# Dressing a nanobody for a helical, arginine-lined surface

The surface covered here belongs to a methylated-DNA--protein-cysteine methyltransferase from the Parcubacteria group, a family known for removing alkyl damage from DNA. The sequence shown may be one domain of the protein. Part of the site is helical: Ala11, Ser14, Ala15, Glu18, Val19, Arg21 and Ser22, then Glu33, Arg36, Arg37 and Ala38. Loops supply the rest: Gln6, Ser24, Glu27, Gly39 and Tyr40. Small residues such as alanine, serine and glycine leave room for a binder to come close, while the arginines and glutamates bring charge to the same surface.

Target sequence: MSRRLQTPEHAFASAVTEVVRSLSRGETVSYAEVARRAGYSGAARAVGSLMRKNHDPSVPCHRVIRSDGRCGEYNGGGEQKKAERLEQEGIALGMRIVAGQKTWYIKQSIV

The binder is a nanobody, a single antibody domain that usually reaches its target through three loops, CDR1, CDR2 and CDR3. Residues are numbered sequentially along each chain, not by an antibody scheme.

Starting binder: EVQLVESGGGLVQAGGSLRLSCVASGIILGDRLLAWYRQPPGNERDWVATIVGDRINYADSVKGRFTVSRDNAKNTLYLQMNSLEPEDTATYYCWDGRNGIWGQGTLVTVSS

Structure prediction before any mutation:
């Protein structure tokens, strides 16, 4: 397929995907910070939607978390699996029960 | 045959300045998503700054000391680094965010 012309939607998805692909092992960033780095400040919700639809294993979407420190949703097996992957990368996590459901939070500062 | 070639790295004393260049060939830089990253010795690659169109964003650690600019006539991205600190020692890479392409890097060493 030609890469000479891209729609606005394709440009957004491409930029966000490449920002996420640039994240290192052991690094976490918020959805808002991904949007800011991609040049689409204020598009945190759209970044989240894109990460939920991601099926490319080379894109480390598990490294993108909520600004309040919660791991959040993860298409690769849910929030617990996301937390496990982050822990394997050396990120310290805690677990809380909120409204009867287990939730996982990073113990580090959020960017 | 898209290539990004960084230059301008070297040894500089703390408090000094350097300007890095990233010359592109095989693409026109234009308004696309571009960034600078750095990799300190023995560490992972860290984001430094992003430019897309007229919007520029900096990592907190470099804000106020580093300036990104682009010269489209020369197809070149620049990083002006002022008030350098030993913690700025790293290999600096430019990155084309549209294609996910990295340059080869240029080493900056800041001595105390």
């Amino acid at each position: 397929m030609s890469r000479r012309l891209q729609t606005p939607e394709h440009a957004f998805a491409s930029a966000v995907t490449e920002v996420v692909r640039s994240l290192s092992r052991g690094e976490t960033v918020s959805y808002a910070e991904v949007a800011r780095r991609a040049g689409y400040s204020g598009a945190a919700r759209a970044v989240g939607s894109l990460m939920r639809k991601n099926h490319d294993p080379s894109v480390p979407c598990h490294r993108v978390i909520r600004s309040d420190g919660r791991c959040g949703e993860y298409n690769g097996g849910g929030e617990q699996k996301k937390a496990e992957r982050l822990e394997q990368e050396g990120i310290a996590l805690g677990m809380r029960i909120v409204a009867g459901q287990k939730t996982w939070y990073i113990k580090q500062s959020i960017v | 045959e898209v290539q990004l070639v960084e230059s301008g790295g070297g040894l500089v004393q703390a408090g000094g300045s350097l300007r890095l260049s990233c010359v592109a060939s095989g693409i026109i830089l234009g308004d696309r998503l571009l960034a600078w990253y750095r990799q300190p010795p023995g560490n992972e690659r860290d984001w430094v700054a992003t430019i897309v169109g007229d919007r520029i964003n900096y990592a907190d650690s470099v804000k106020g000391r580093f300036t990104v600019s682009r010269d489209n006539a020369k197809n070149t991205l620049y990083l002006q680094m002022n008030s350098l600190e030993p913690e700025d020692t790293a290999t600096y890479y430019c990155w084309d965010g549209r294609n996910g392409i990295w340059g080869q890097g240029t080493l900056v060493t800041v001595s105390s």

Each candidate below is compared with the working design, meaning the best design so far. The structures and outcomes are all computed: they report how a prediction model sees the interface, and no laboratory has tested them.

## Trp95Leu

Q: True or false: Trp95Leu, an edit in the binder's CDR3, would boost the binder's predicted affinity for the target.

A: False; predicted affinity goes down. The model cannot settle on a placement for the starting binder, nor for this candidate, so there are no dependable contacts to compare. The edit swaps a broad aromatic side chain for a smaller aliphatic one, and losing that aromatic surface may be the cost, though this is only an inference. The working design keeps Trp95.

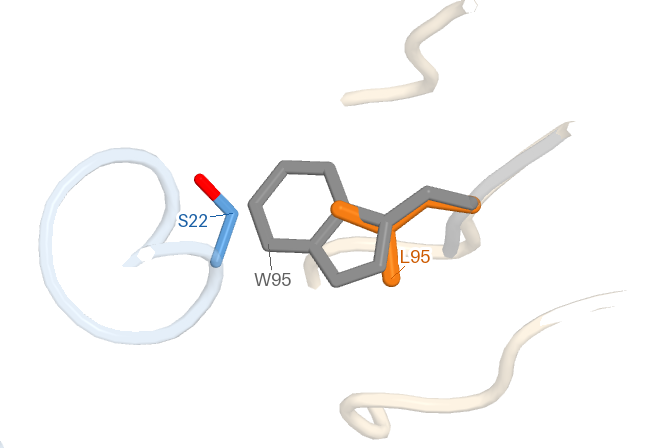
Close-up of Trp95Leu beside target Ser22, with the old side chain gray, the new one orange, the target blue, and the old binder laid onto the new pose. Each close-up shows one of several predicted models, with close polar atoms joined by dashes; some don't hold up in repeat predictions, and the text doesn't count them.

## Trp95Arg

Q: Is the Trp95Arg variant, changed at the same CDR3 position, worse at predicted binding than the running best?

A: Yes, worse. Again neither version has a reliable placement, so contacts cannot explain the drop. Arginine is long like tryptophan but carries a positive charge and has no aromatic ring. As with leucine, the missing ring is a plausible reason, not a demonstrated one. Trp95 stays.

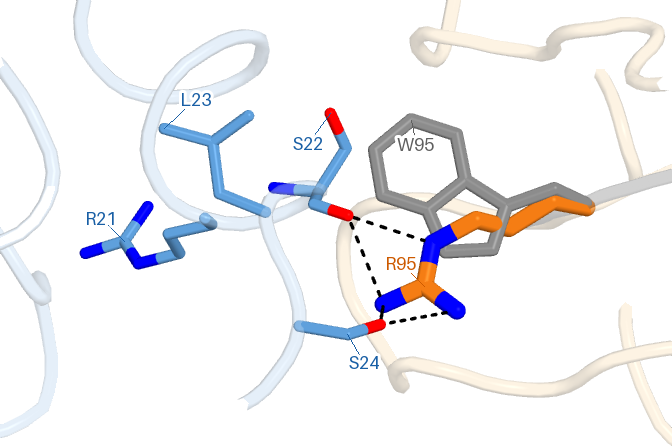
Close-up of Trp95Arg with target residues Arg21, Ser22, Leu23 and Ser24, the old binder laid onto the new pose.

## Arg98Gln

Q: Kindly let me know what you would expect Arg98Gln, also in CDR3, to do to the predicted strength of binding, if anything.

A: Probably weaken it. The model shows no trustworthy position for residue 98 before or after the edit. Glutamine is polar but neutral, so the candidate gives up a positive charge. That may matter, but nothing in the contacts confirms it. The working design is still the starting binder.

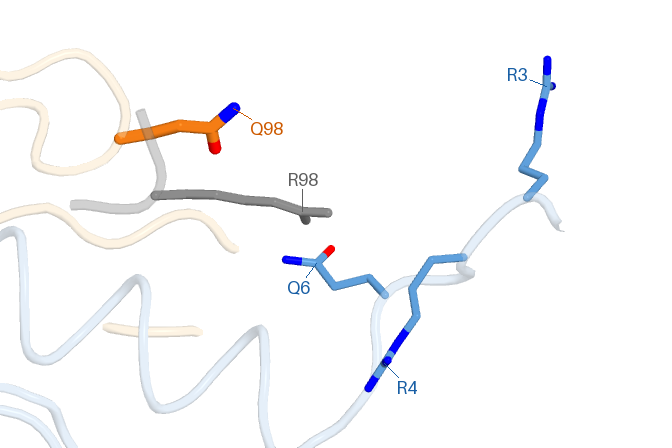
Close-up of Arg98Gln with target residues Arg3, Arg4 and Gln6.

## Asp31Ser/Gly100Asn

Q: True or false: Asp31Ser/Gly100Asn, one edit in CDR1 and one in CDR3, would boost the binder's predicted affinity for the target.

A: True; predicted affinity goes up, and by a large margin. The model now commits to a placement, which it did not do for the parent. In it, Ser31 has no lasting contact with the target, while Asn100 only grazes the target's Arg21 and Ser22. Such light contacts hardly account for so large a gain. Asp31Ser removes a negative charge and Gly100Asn adds a polar side chain, but the two arrived together, so neither can be given the credit. Both are carried forward.

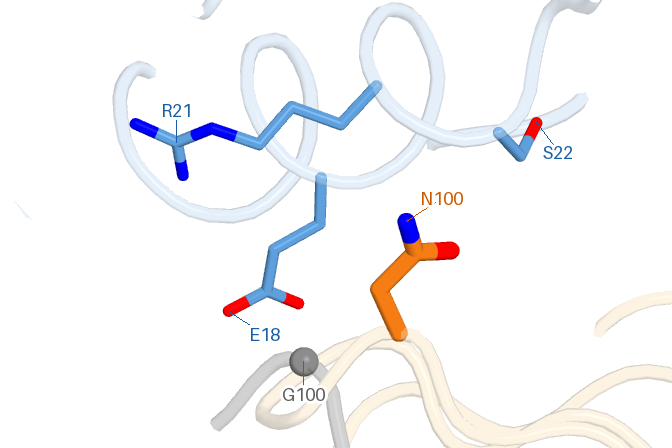
Close-up of Gly100Asn with target residues Glu18, Arg21 and Ser22.

## Gly97Ala

Q: Is the Gly97Ala variant, which adds a single methyl group in CDR3, worse at predicted binding than the running best?

A: Yes, far worse. In the working design, Gly97 lies at the edge of the target's Glu18, with only slight contact. With alanine there, the model loses its confident placement altogether. Glycine has no side chain and is the most flexible residue, so a likely reason is that the loop needs that freedom or that bare space. Gly97 is retained.

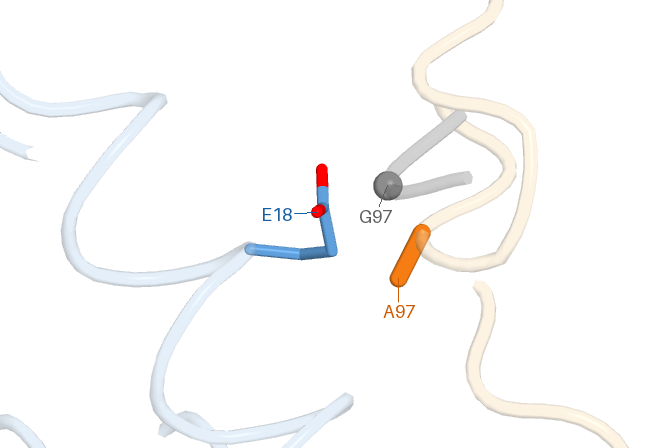
Close-up of Gly97Ala with target residue Glu18.

## Asn57Ala

Q: Kindly let me know what you would expect Asn57Ala, in CDR2, to do to the predicted strength of binding, if anything.

A: Probably strengthen it. This one runs against the contact list. The Asn57 side chain hydrogen-bonds to the backbone of the target's Arg36, rests against that same residue, and forms another hydrogen bond with Ser41. Ala57 gives all of this up for a faint touch on Arg36, yet the prediction improves. The contacts do not explain it; one possibility is that burying a polar asparagine costs more than its hydrogen bonds return. Ala57 joins the working design.

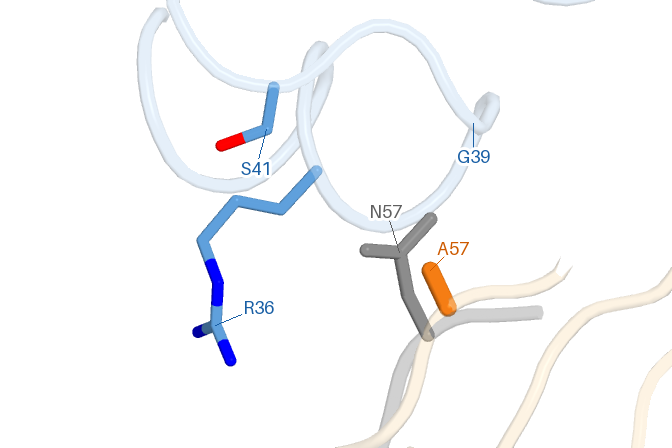
Close-up of Asn57Ala with target residues Arg36, Gly39 and Ser41.

## Leu33Phe

Q: True or false: Leu33Phe, in CDR1, would boost the binder's predicted affinity for the target.

A: False; predicted affinity goes down sharply. Leu33 nestles against the target's Ala15, a greasy side chain meeting a small one. Phenylalanine is also greasy, but it is bulkier, and with it the model finds no dependable placement. The inference is that the space here is too tight for an aromatic ring. Leu33 stays.

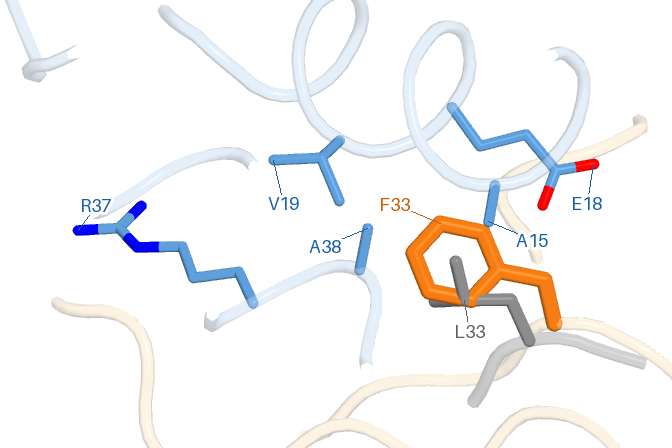
Close-up of Leu33Phe with target residues Ala15, Glu18, Val19, Arg37 and Ala38.

## Val52Tyr

Q: Is the Val52Tyr variant, in CDR2, worse at predicted binding than the running best?

A: No, it's better. Val52 makes only slight contact with the target's Ala38. Tyr52 hydrogen-bonds to Gln6 and to the backbone of Ala11, and its ring lies against Ala11, Ala15 and Tyr40. Other binder residues gain too: Leu33 now also meets Ala38, and Trp95 reaches Val19. A fair inference is that tyrosine helps because its side chain can both pack and hydrogen-bond, whereas valine's can only pack. Tyr52 enters the working design.

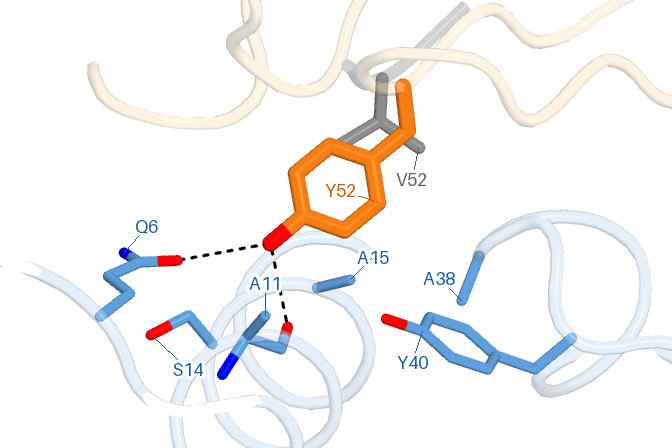
Close-up of Val52Tyr with target residues Gln6, Ala11, Ser14, Ala15, Ala38 and Tyr40.

## Thr50Leu

Q: Kindly let me know what you would expect Thr50Leu, in CDR2, to do to the predicted strength of binding, if anything.

A: Probably weaken it, and severely. The Thr50 side chain hydrogen-bonds to the backbone of the target's Arg37 and also sits against that residue. Leucine cannot make that hydrogen bond, and the model no longer places the binder with confidence. Losing the hydroxyl is the likely reason, though leucine is also larger. Thr50 remains.

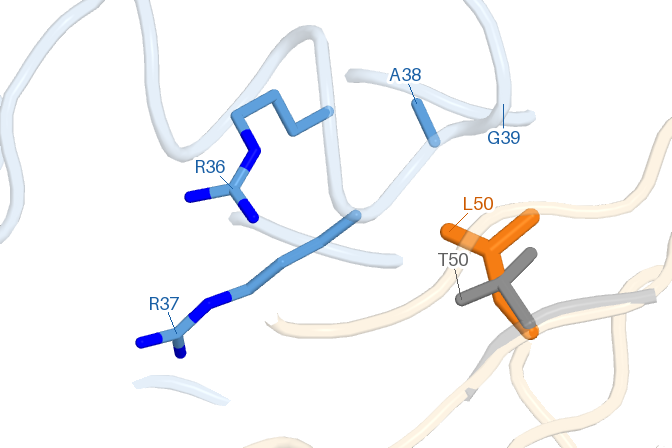
Close-up of Thr50Leu with target residues Arg36, Arg37, Ala38 and Gly39, the variant laid onto the earlier design's pose.

## Tyr52Glu

Q: True or false: Tyr52Glu, at the CDR2 position that has just gained its tyrosine, would boost the binder's predicted affinity for the target.

A: False; predicted affinity falls a long way. The tyrosine's hydrogen bonds to Gln6 and the Ala11 backbone vanish, as does its packing on Ala11, Ala15 and Tyr40, and no reliable placement replaces them. Glutamate brings a negative charge, which probably sits poorly among these uncharged neighbors. Tyr52 is kept.

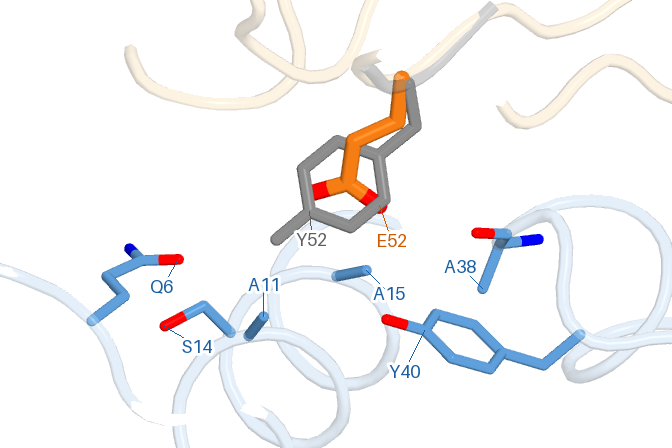
Close-up of Tyr52Glu with target residues Gln6, Ala11, Ser14, Ala15, Ala38 and Tyr40, the variant laid onto the earlier design's pose.

## Thr50Ile

Q: Is the Thr50Ile variant, back at the CDR2 threonine, worse at predicted binding than the running best?

A: Yes, much worse. Isoleucine is branched next to the backbone, as threonine is, but it has no hydroxyl. The hydrogen bond to the Arg37 backbone goes, and so does the model's confidence in where the binder sits. Because isoleucine resembles threonine in shape near the backbone, this result adds weight to the idea that the hydroxyl matters. Thr50 holds its place.

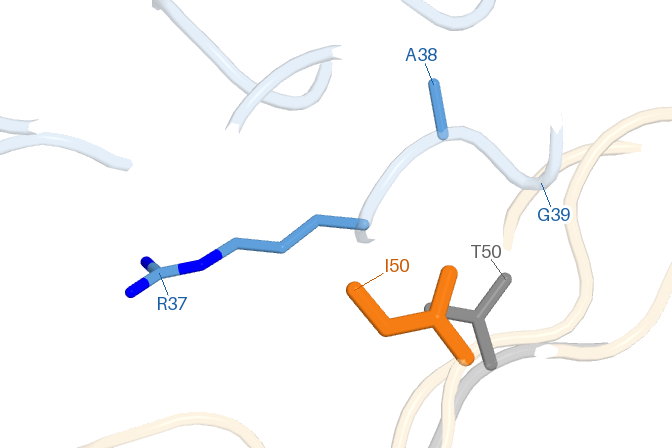
Close-up of Thr50Ile with target residues Arg37, Ala38 and Gly39, the variant laid onto the earlier design's pose.

## Tyr52Asn

Q: Kindly let me know what you would expect Tyr52Asn, in CDR2, to do to the predicted strength of binding, if anything.

A: Probably nothing. Asn52 gives up the tyrosine's packing and both of its hydrogen bonds, but its side chain makes a new one to the backbone of the target's Ala38. That bond may offset the losses, which suggests that a neutral side chain able to hydrogen-bond can serve here even without a ring. With no gain to bank, the working design keeps Tyr52.

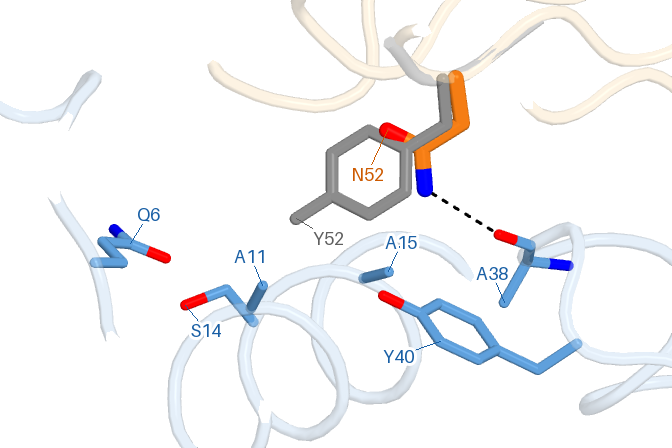
Close-up of Tyr52Asn with target residues Gln6, Ala11, Ser14, Ala15, Ala38 and Tyr40.

## Leu33Ser

Q: True or false: Leu33Ser, in CDR1, would boost the binder's predicted affinity for the target.

A: False; predicted affinity drops heavily. Leu33 now packs against both Ala15 and Ala38 of the target. Serine is smaller and polar, so it offers little greasy surface to either alanine, and the confident placement disappears. Lost hydrophobic contact is the likely reason. Leu33 stays.

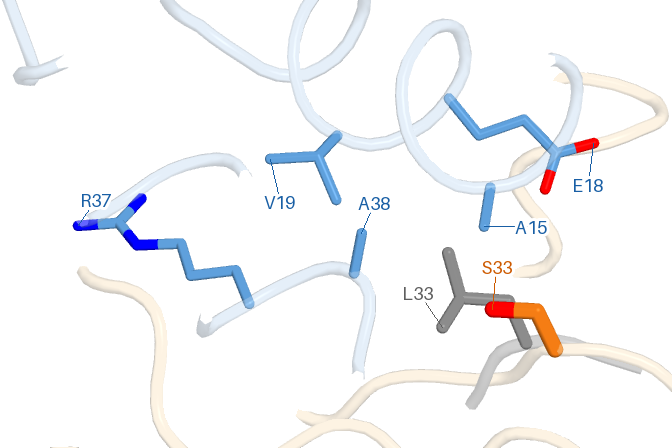
Close-up of Leu33Ser with target residues Ala15, Glu18, Val19, Arg37 and Ala38.

## Arg55Lys/Ala59Leu

Q: Is the Arg55Lys/Ala59Leu variant, with both edits in the CDR2 region, worse at predicted binding than the running best?

A: Yes, far worse. The Arg55 side chain hydrogen-bonds to the backbone of the target's Gly39 and lies against Gly39 and Tyr40. Ala59 has only marginal contact with Arg36. Neither replacement is placed reliably. Lysine keeps the positive charge but has a different end group, and leucine adds bulk; either could be at fault, and the pair cannot be separated. Both original residues remain.

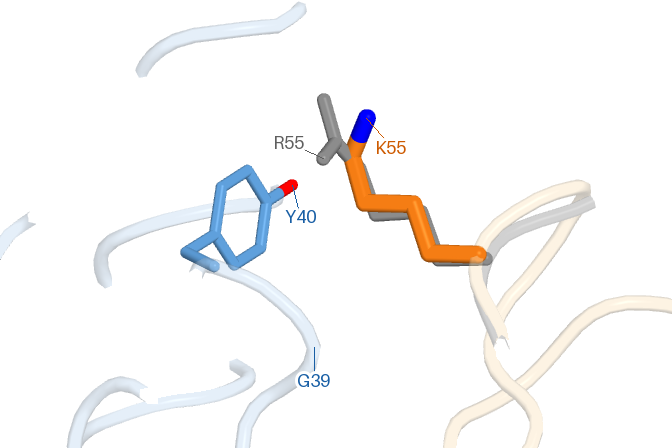
Close-up of Arg55Lys with target residues Gly39 and Tyr40.

## Leu33Ile

Q: Kindly let me know what you would expect Leu33Ile, a swap between two greasy CDR1 side chains of equal size, to do to the predicted strength of binding, if anything.

A: Probably weaken it, and by a large margin. Ile33 still packs on the target's Ala15 but exchanges Ala38 for Glu18. Elsewhere, the binder's Tyr37 gains a hydrogen bond to Ser22, and Asn100 packs on Arg21. On paper that looks like a fair trade, so the contacts do not fully explain the fall. Isoleucine's different branching may fit this spot poorly. Leu33 is kept.

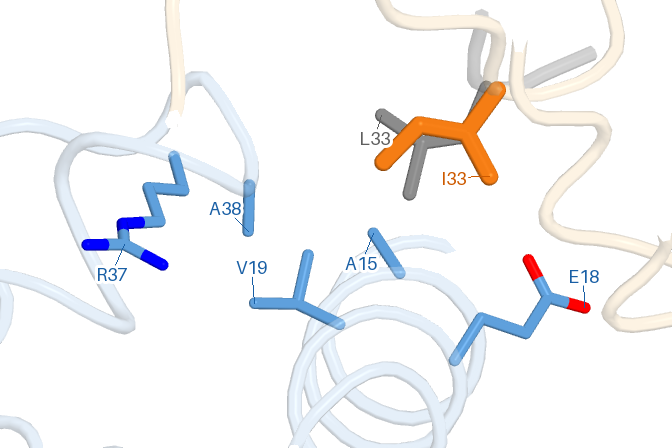
Close-up of Leu33Ile with target residues Ala15, Glu18, Val19, Arg37 and Ala38.

## Thr50Asp

Q: True or false: Thr50Asp, in CDR2, would boost the binder's predicted affinity for the target.

A: False; predicted affinity goes down steeply. An acid near the target's arginines may sound attractive, but the hydrogen bond to the Arg37 backbone and the packing on Arg37 are both lost, along with any confident placement. Aspartate is polar yet charged, so the position seems to want threonine's neutral hydroxyl in particular. Thr50 stays.

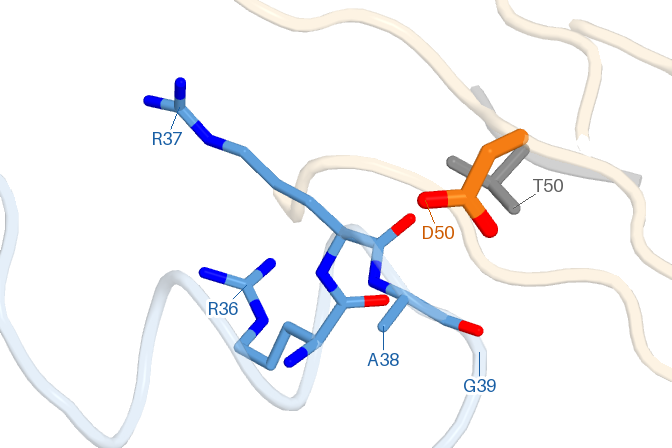
Close-up of Thr50Asp with target residues Arg36, Arg37, Ala38 and Gly39, the variant laid onto the earlier design's pose.

## Asn100Ser

Q: Is the Asn100Ser variant, in CDR3, worse at predicted binding than the running best?

A: Yes, far worse. In the working design the Asn100 side chain now hydrogen-bonds to the backbone of the target's Arg21, a firmer hold than the glancing contact it had when first introduced. Serine can also hydrogen-bond, but it is shorter, and the model finds no dependable placement for it. Insufficient reach is the probable reason. Asn100 is kept.

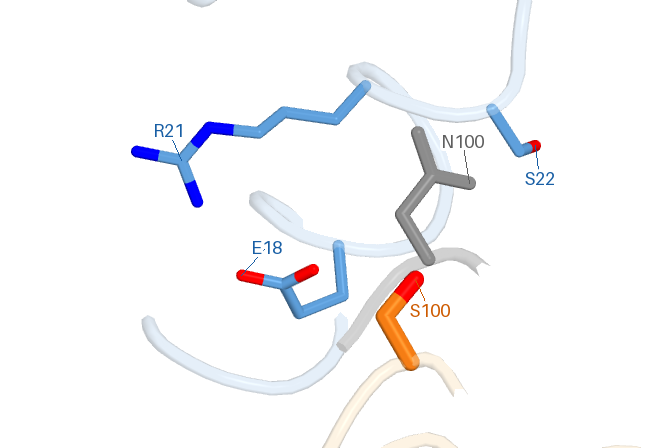
Close-up of Asn100Ser with target residues Glu18, Arg21 and Ser22.

## The finished design

The best design overall carries Asp31Ser, Gly100Asn, Asn57Ala and Val52Tyr. It is predicted to bind far better than the starting binder, and the model is confident of its interface.

Final binder: EVQLVESGGGLVQAGGSLRLSCVASGIILGSRLLAWYRQPPGNERDWVATIYGDRIAYADSVKGRFTVSRDNAKNTLYLQMNSLEPEDTATYYCWDGRNNIWGQGTLVTVSS

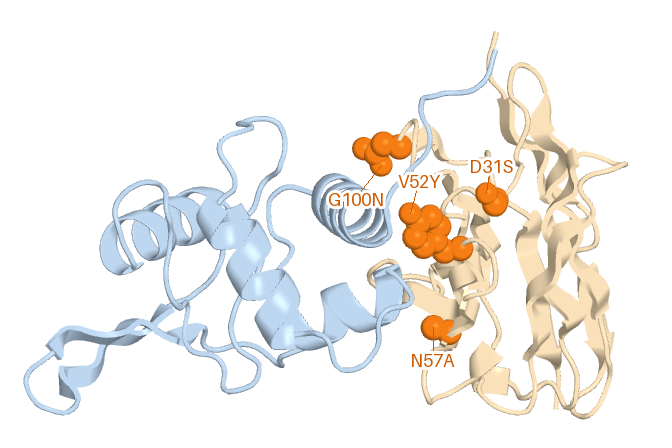
The whole final complex, target pale blue and binder pale orange, with the side chains that differ from the start shown as orange spheres.

## What this target wants from a binder

The predictions favor a greasy side chain of leucine's exact shape at position 33, against the target's Ala15 and Ala38. Phenylalanine, serine and isoleucine all fare far worse there.

At position 50 they favor threonine, which pairs a small size with a neutral hydroxyl for the Arg37 backbone. Greasy and acidic replacements both fail badly.

Position 52 is more forgiving. Tyrosine improves on valine and asparagine does about as well as tyrosine, so a neutral side chain that can hydrogen-bond looks suitable. A negative charge is best avoided.

In CDR3, asparagine at position 100 suits the Arg21 backbone, and serine is a poor substitute. Position 97 favors glycine. Trp95 packs on Glu18, Val19 and Ser22 in the final model, which agrees with the losses seen for leucine and arginine, although those were judged before any clear placement existed.

Some lessons stay tentative. Arg55 holds Gly39 and Tyr40, but its swap to lysine was tried only alongside Ala59Leu. The benefit of Asp31Ser cannot be separated from that of Gly100Asn. Alanine at position 57 is favored over asparagine even though it makes fewer contacts, a reminder that more contacts do not always mean a better prediction.

Around the target's Arg36, the final model also shows a salt bridge from Asp60, a hydrogen bond from the backbone of Tyr58, and packing by Trp47, which touches Arg37 as well. None of these three was varied, so they are sensible features to preserve, not proven requirements.